# Reshaping a nanobody against antibiotic biosynthesis monooxygenase

The starting design is a 126-residue nanobody that sits across helices and strands of its target, an antibiotic biosynthesis monooxygenase from an Acetobacteraceae bacterium. Nothing here is assayed: every structure and every effect on binding is a model's prediction.

Target: MAAKAKVTQTSAQRAHKAENKGKDAPKSLYAVITALPGHEAEVSKLLDGMAKNVRAEKGCVRYEIYTLASDPKVFHVEESYKNDKAFQAHVSQEYGKKFNEAIKPIVKDGAAEVVFLTNQK

Starting binder: EVQLVESGGGLVQPGGSLRLSCAASGRTSDLKTMAWFRQAPGQEREFVAGILLVIEWLLYADSVRGRFTNSRDNSKNTLYLQMNSLRAEDTAVYYCAASSRNLDEEIPLTEPYEYWGQGTLVTVSS

This is the structural model for those sequences.
Amino acid sequence: MAAKAKVTQTSAQRAHKAENKGKDAPKSLYAVITALPGHEAEVSKLLDGMAKNVRAEKGCVRYEIYTLASDPKVFHVEESYKNDKAFQAHVSQEYGKKFNEAIKPIVKDGAAEVVFLTNQK
Amino acid sequence: EVQLVESGGGLVQPGGSLRLSCAASGRTSDLKTMAWFRQAPGQEREFVAGILLVIEWLLYADSVRGRFTNSRDNSKNTLYLQMNSLRAEDTAVYYCAASSRNLDEEIPLTEPYEYWGQGTLVTVSS
């Protein structure tokens, strides 16, 4: 049973109470970007440019780009930011918006798939 | 001041496909997040799939990843859920939800969502 997607019938009041965690905790996630066939090099180049910008952010802890060993069309980006404020600053950047527009015609579903993570330490 | 209307539900055999639509109307320009939830009889409502509209990130529940695809038609203010490889456990009422607030990025919780549709029934049965 996956606890992170569980909800109740009267859930709105619980959302406001459940926010006691995490504003100072690191914000971690991975993104999956699947290049359409023939666009792998283009996605890789766009990600290289994105990485340069993101790693320069004051609040960036980790921004590492991989492909699946079994399928070089599938890019994994492992990201961490110092806290929620740093993450919000990251998602508001214009270079990120430009990156998202550039990948839209050349990746599966026109967007990254994102999974948020909780540190186990 | 936002209204959500789901459509596309129905009866389908296991392994089949359906496409749900959620048409948003009213003051939709302020929406930040849209999502699909589902509720089977006697169960809690659970997250299925979402999109963070500003950054256009896609999120999926583990149980549907790889089988369901979210997409959006900005010109029609419509969110789509393409459901493939359907299973009996996908049987539920599916709800569209939306939020105009830039809440926790730990979506997929229901609590941040201000607007809900009436639901559309999906039945997967042989």
């Amino acid at each position: 049973m996956a606890a992170k997607a569980k909800v109740t019938q009267t859930s709105a009041q619980r959302a406001h109470k459940a926010e006691n965690k995490g504003k100072d905790a690191p914000k971690s996630l991975y993104a999956v970007i699947t290049a359409l066939p023939g666009h792998e090099a283009e996605v890789s180049k766009l990600l290289d440019g994105m990485a340069k910008n993101v790693r320069a952010e004051k609040g960036c802890v980790r921004y590492e780009i991989y492909t699946l060993a079994s399928d070089p069309k599938v890019f994994h980006v492992e990201e961490s930011y110092k806290n929620d404020k740093a993450f919000q600053a990251h998602v508001s950047q214009e270079y990120g918006k430009k990156f998202n527009e550039a990948i839209k015609p050349i990746v599966k579903d026109g967007a990254a798939e994102v999974v948020f993570l909780t540190n186990q330490k | 001041e936002v209204q959500l209307v789901e459509s596309g539900g129905g009866l389908v055999q296991p392994g089949g496909s359906l496409r749900l639509s959620c048409a948003a109307s009213g003051r939709t320009s302020d929406l930040k997040t849209m999502a699909w939830f589902r509720q089977a009889p006697g169960q809690e409502r659970e997250f299925v799939a979402g999109i963070l509209l500003v950054i256009e990130w896609l999120l999926y529940a583990d149980s549907v990843r790889g089988r369901f695809t979210n997409s959006r038609d900005n010109s029609k203010n419509t969110l789509y859920l393409q459901m493939n490889s359907l299973r009996a456990e996908d049987t539920a009422v599916y709800y569209c939800a939306a939020s105009s607030r830039n809440l926790d990025e730990e979506i997929p919780l229901t609590e941040p969502y201000e607007y809900w549709g009436q639901g559309t029934l999906v039945t997967v049965s042989s």

Numbering is sequential along each chain. In the binder's CDR2 loop, Trp57 lies against target Leu29, Phe87, Val91, Val114 and Phe116. Binder Ile55 meets target Val91, Leu59 meets target Phe116, and Leu58 forms backbone hydrogen bonds with target Ala112 and Val114. Each mutant is made from the best design so far, called the parent.

## 1. Positions 102 and 104

Problem: Do lysine in place of Asn102 and glutamate in place of Asp104 sacrifice predicted binding strength?

Solution: No, predicted strength is preserved. In CDR3, Lys102 loses a faint contact with target Gln88, and Glu104 approaches the like charge of target Asp84. The binder shifts with no evident benefit, and the parent stays.

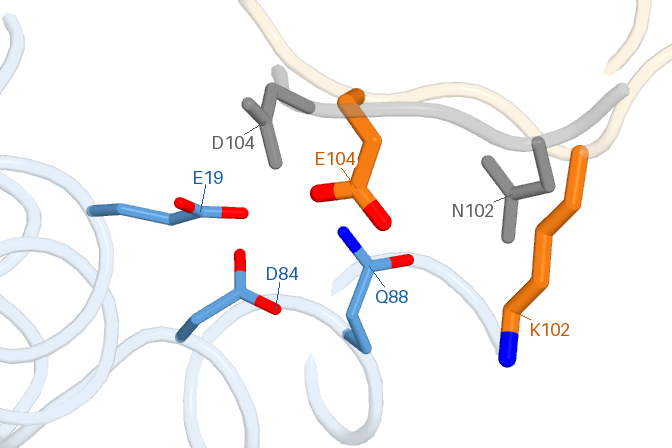
Lys102 and Glu104 are shown with target Asp84 and Gln88, with old side chains gray, new ones orange and target residues blue. Each close-up shows one of several predicted models, with close polar atoms joined by dashes; the text goes by what most predictions agree on, which may be fewer bonds.

## 2. Position 59

Problem: Does aspartate in place of Leu59 weaken the modelled interaction?

Solution: Yes, the predicted interaction weakens greatly, and no reliable pose emerges. Leucine offers target Phe116 a nonpolar surface, which a short, charged side chain probably cannot replace.

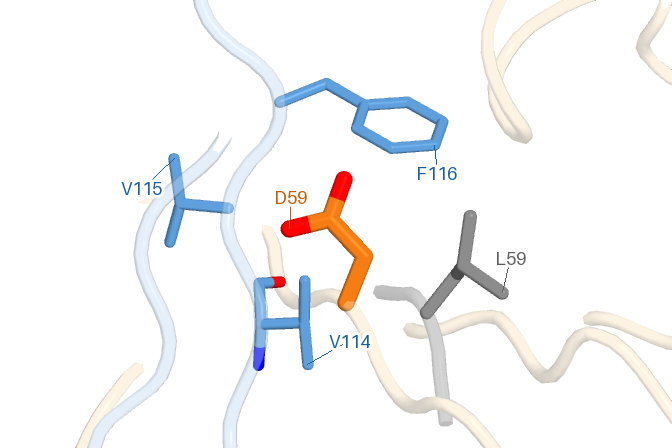
Aspartate in place of Leu59 appears with target Val114, Val115 and Phe116.

## 3. Positions 57 and 59

Problem: Which is predicted to bind more tightly, the parent or a mutant with isoleucine in place of Trp57 and methionine in place of Leu59?

Solution: The parent, by a wide predicted margin. The mutant cannot be placed with confidence. Both new residues are hydrophobic, so the target patch around Phe87 and Phe116 may also demand a particular shape.

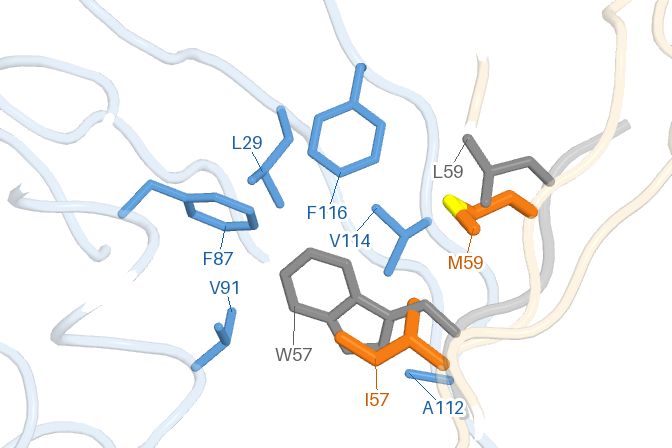
The changes to Ile57 and Met59 appear with target Leu29, Phe87, Val114 and Phe116.

## 4. Positions 54 and 55

Problem: Do glycine in place of Val54 and proline in place of Ile55 sacrifice computed binding strength?

Solution: No, predicted strength improves, and this mutant becomes the parent. Position 54 has no steady contact either way. Pro55 keeps the backbone hydrogen bond to target Asn100 but loses isoleucine's contact with target Val91. The pose shifts, perhaps through a reshaped loop, but the contacts do not explain the gain.

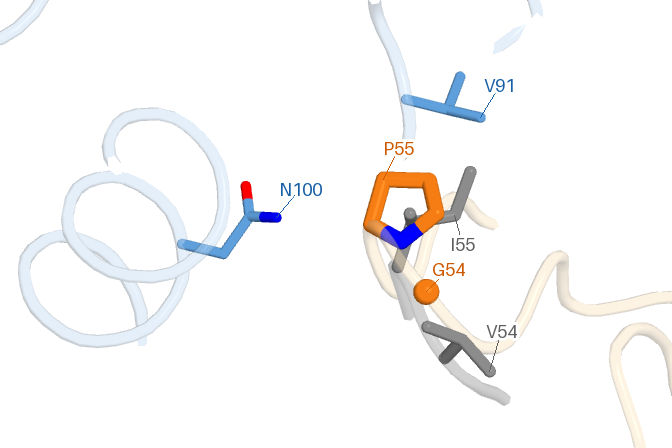
The changes to Gly54 and Pro55 appear with target Val91 and Asn100.

## 5. Positions 57, 104 and 105

Problem: Do valine in place of Trp57, histidine in place of Asp104 and arginine in place of Glu105 weaken the predicted interaction?

Solution: Yes, the modelled interaction weakens severely, leaving no dependable pose. Valine is probably too small to cover tryptophan's patch, and arginine reverses the charge that pairs with target Lys27 in the parent. The individual effects cannot be separated.

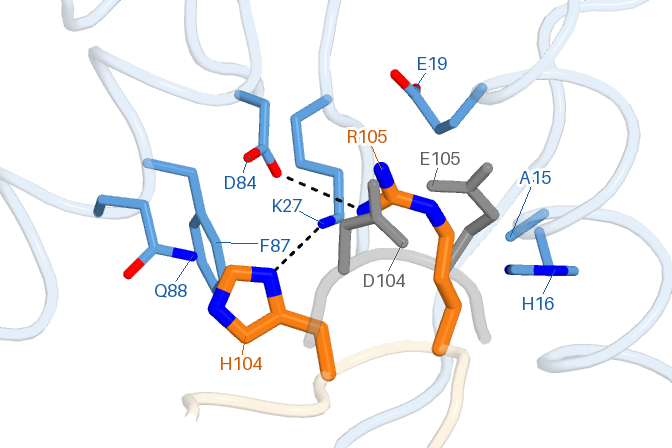
The changes to His104 and Arg105 appear with target Glu19, Lys27 and Asp84.

## 6. Positions 59, 104 and 105

Problem: Which is expected to bind more tightly, the parent or a mutant with tyrosine in place of Leu59, lysine in place of Asp104 and aspartate in place of Glu105?

Solution: The parent is predicted to bind far more tightly. Tyr59 meets target Val114 instead of Phe116, and the shorter Asp105 loses the salt bridge to target Lys27. Lys104 removes a like-charge pairing with target Asp84 but finds no steady partner.

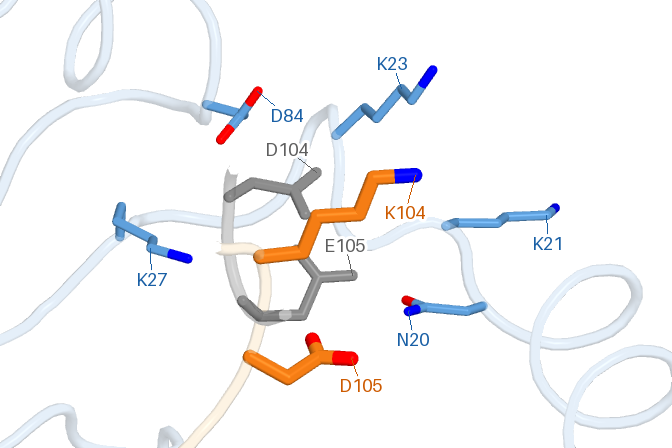
The changes to Lys104 and Asp105 appear with target Asn20, Lys27 and Asp84.

## 7. Position 55

Problem: Does tryptophan in place of Pro55 sacrifice predicted binding strength?

Solution: No, computed strength improves, making this the new parent. Proline offers only a backbone hydrogen bond to target Asn100. Tryptophan nestles against target Met50, His90, Val91, Gly96, Lys97 and Asn100 and hydrogen-bonds to the backbone of Val91, so its broad ring apparently fills space among the helices. As the pose shifts, binder Leu59 also reaches target Val114, and binder Asn102 reaches target Gln88 and Val91.

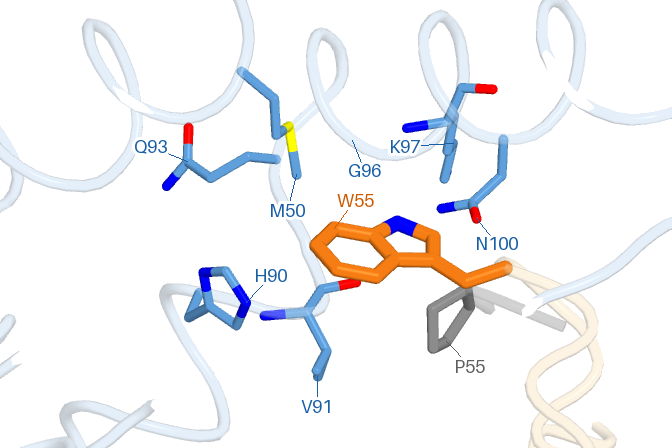
Tryptophan in place of Pro55 appears with target Met50, His90, Val91 and Asn100.

## 8. Positions 57 and 58

Problem: Do histidine in place of Trp57 and arginine in place of Leu58 weaken the modelled interaction?

Solution: Yes, they weaken the predicted interaction. In a shifted pose, the smaller, more polar His57 keeps target Val114 but loses Leu29, Phe87 and Val91. Arg58 retains leucine's contacts and adds a hydrogen bond to the backbone of target Asp109, which apparently cannot compensate.

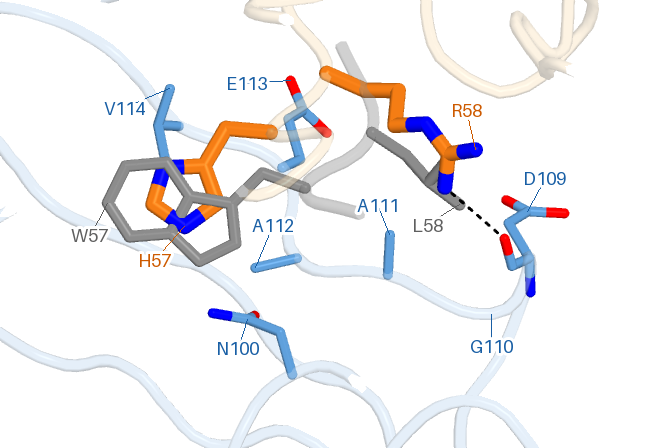
The changes to His57 and Arg58 appear with target Asp109, Ala111 and Val114.

## 9. Positions 55 and 57

Problem: Which is predicted to bind more tightly, the parent or a mutant with alanine in place of Trp55 and threonine in place of Trp57?

Solution: The prediction strongly favors the parent. The mutant has no trustworthy pose, plausibly because it loses both large rings that rest on target Val91 and its surroundings.

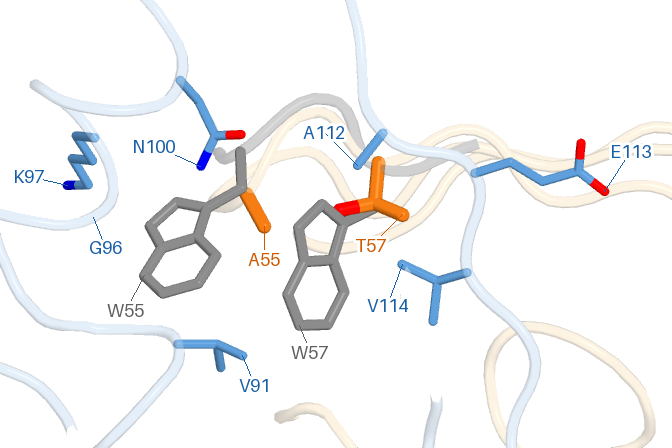
The changes to Ala55 and Thr57, laid onto the parent's pose, appear with target Val91, Asn100 and Val114.

## 10. Position 58

Problem: Does arginine in place of Leu58, on its own, sacrifice computed binding strength?

Solution: No, predicted strength is preserved, and the parent stays. The contact with target Ala111 survives, as do the hydrogen bonds to target Ala112 and Val114, which use only backbone atoms. This points to His57 as the cause of the loss in mutant 8.

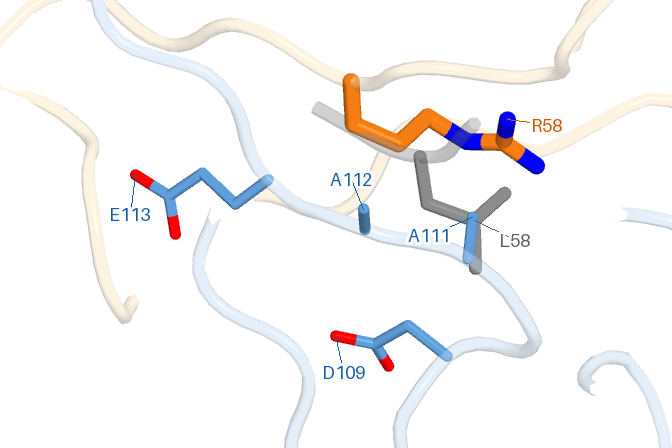
Arginine in place of Leu58 appears with target Asp109, Ala111 and Ala112.

## 11. Positions 102, 104 and 108

Problem: Do leucine in place of Asn102, glycine in place of Asp104 and threonine in place of Pro108 weaken the predicted interaction?

Solution: No, the modelled interaction tightens, and all three changes pass into the parent. The pose shifts, and Leu102 adds target Phe87 while keeping Val91 and the backbone hydrogen bond to Gln88. Gly104 gives up a salt bridge to target Lys27 and most contact with Phe87 and Phe116, but escapes the like charge of Asp84. Position 108 has no steady contact. Nonpolar packing and reduced repulsion may both help.

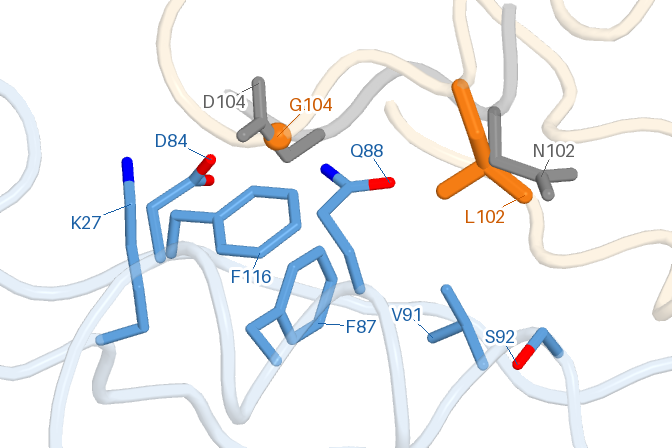
The changes to Leu102 and Gly104 appear with target Asp84, Phe87, Gln88 and Val91.

## 12. Positions 59, 104 and 108

Problem: Which is expected to bind more tightly, the parent or a mutant with threonine in place of Leu59, valine in place of Gly104 and arginine in place of Thr108?

Solution: The parent, by a large computed margin. Thr59 loses target Phe116 and only grazes Val114. Val104 gains packing against target Phe87 and Phe116, while Arg108 finds no partner. The lost leucine is a likely cause, though it is not isolated here.

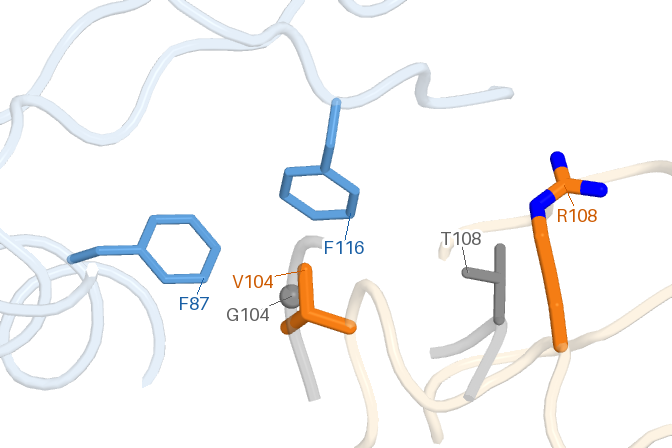
The changes to Val104 and Arg108 appear with target Phe87 and Phe116.

## 13. Positions 33 and 55

Problem: Do aspartate in place of Thr33 and alanine in place of Trp55 sacrifice modelled binding strength?

Solution: Yes, predicted strength falls. Position 33, in CDR1, engages the target in neither form. Ala55 makes just a backbone hydrogen bond to target Asn100. Losing the ring's packing probably outweighs gains elsewhere, including a salt bridge from binder Glu56 to target Lys104.

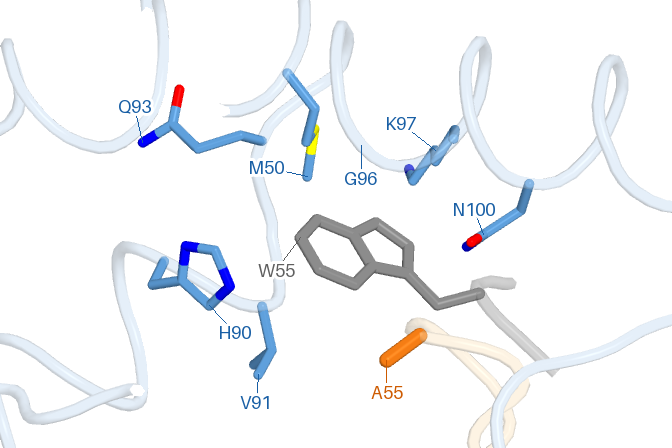
Alanine in place of Trp55 appears with target Met50, His90, Val91 and Asn100.

## 14. Positions 102, 110 and 111

Problem: Do phenylalanine in place of Leu102, valine in place of Thr110 and threonine in place of Glu111 weaken the computed interaction?

Solution: No, the predicted interaction is essentially unaffected, so the parent stays. Phe102 loses target Phe87 but holds Val91 and Gln88, suggesting some latitude for nonpolar residues here. Binder Val110 makes no steady contact, and Thr111 merely brushes target Ala15 and Glu19.

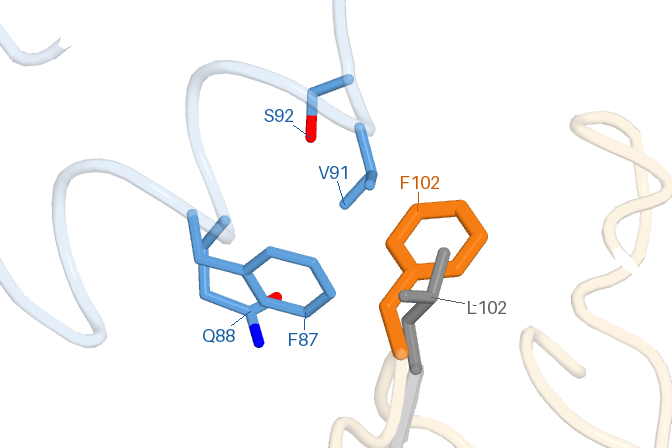
Phenylalanine in place of Leu102 appears with target Phe87, Gln88 and Val91.

## 15. Position 59

Problem: Which is predicted to bind more tightly, the parent or a mutant with tyrosine in place of Leu59?

Solution: The parent is expected to bind much more tightly. Both side chains touch target Val114 and Phe116, so those contacts do not explain the loss. Tyrosine's bulk may disturb the loop, since binder Trp55 loses its hydrogen bond to target Val91 and trades packing against Asn100 for a backbone hydrogen bond.

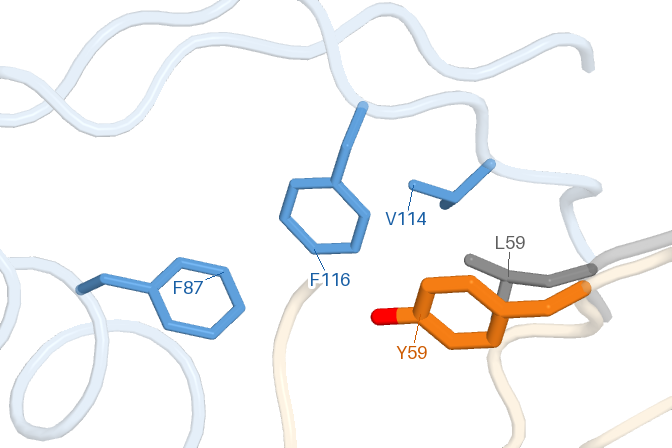
Tyrosine in place of Leu59 appears with target Phe87, Val114 and Phe116.

## 16. Positions 59 and 102

Problem: Does arginine in place of both Leu59 and Leu102 sacrifice computed binding strength?

Solution: Yes, predicted strength drops sharply. The pose shifts, with Arg59 still against target Val114 and Phe116, while Arg102 leaves target Phe87 and Val91 and rests on Gln88. Charged groups probably suit these nonpolar surfaces poorly.

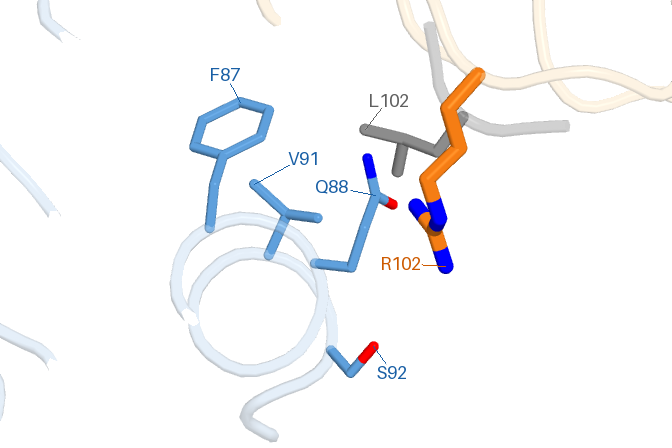
Arginine in place of Leu102 appears with target Phe87, Gln88 and Val91.

## 17. Positions 104 and 109

Problem: Do leucine in place of Gly104 and glutamate in place of Leu109 weaken the predicted interaction?

Solution: Yes, the computed interaction weakens. Leu104 gains packing against target Phe87, Val91 and Phe116, and Glu109 gains a salt bridge to target Lys17. However, binder Trp55 stops packing against target Met50 and Asn100, so the new contacts may cost a better fit elsewhere.

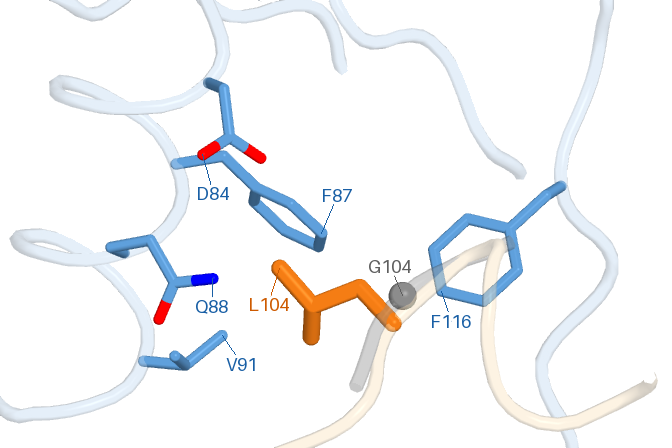
Leucine in place of Gly104 appears with target Phe87, Val91 and Phe116.

## 18. Positions 57 and 59

Problem: Which is expected to bind more tightly, the parent or a mutant with lysine in place of Trp57 and glutamine in place of Leu59?

Solution: The parent is far ahead in the prediction. Lys57 hydrogen-bonds to target Asn100 and keeps Val114 but abandons Leu29, Phe87 and Val91. Gln59 only skims the target strand, and Trp55 loses part of its hold as the binder moves. Polar side chains seem poor substitutes on this hydrophobic patch.

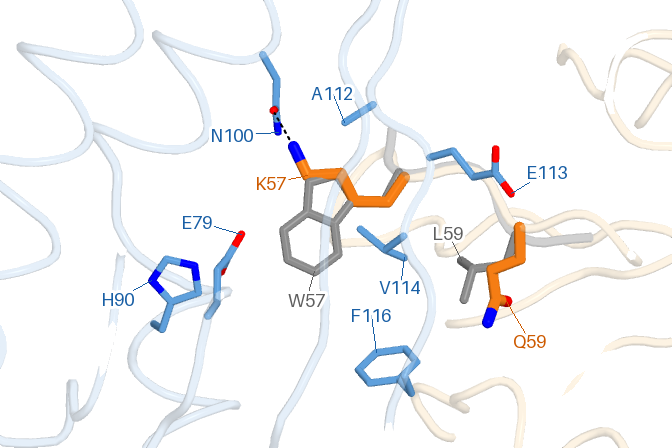
The changes to Lys57 and Gln59 appear with target Asn100, Val114 and Phe116.

## What the target wants

The best design is mutant 11, predicted to bind far better than the start, with a confidently modelled interface. It carries Gly54, Trp55, Leu102, Gly104 and Thr108.

Final binder: EVQLVESGGGLVQPGGSLRLSCAASGRTSDLKTMAWFRQAPGQEREFVAGILLGWEWLLYADSVRGRFTNSRDNSKNTLYLQMNSLRAEDTAVYYCAASSRLLGEEITLTEPYEYWGQGTLVTVSS

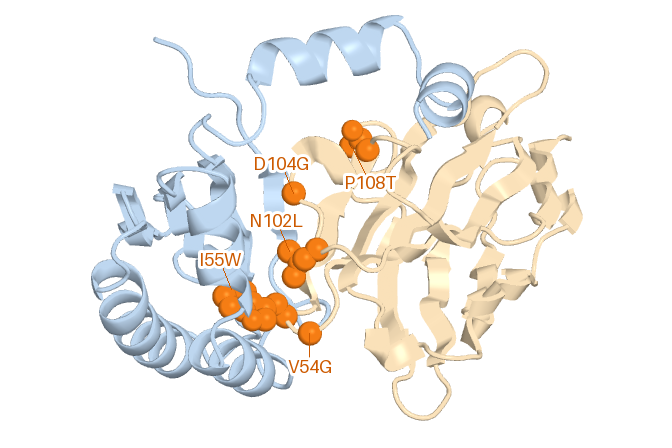
The whole final complex shows the target in pale blue, the binder in pale orange and side chains that differ from the start as orange spheres.

The predictions favor a closely fitted hydrophobic CDR2: tryptophan at 55 against the target's helices, tryptophan at 57 across target Leu29, Phe87, Val91 and Val114, and leucine at 59 on target Val114 and Phe116. Position 58 pairs through its backbone and accepts leucine or arginine.

In CDR3, they favor a nonpolar residue at 102 with glycine at 104, though neither is tested alone. Salt bridges from binder Glu105 to target Lys27 and from binder Arg65 to target Glu113 accompany this core, but their separate worth is unknown.

The predictions argue against shrinking either tryptophan, putting charge on the nonpolar patch, or replacing Leu59, since every mutant that alters it fares far worse. Extra contacts do not ensure a gain, especially when these three CDR2 side chains lose their fit.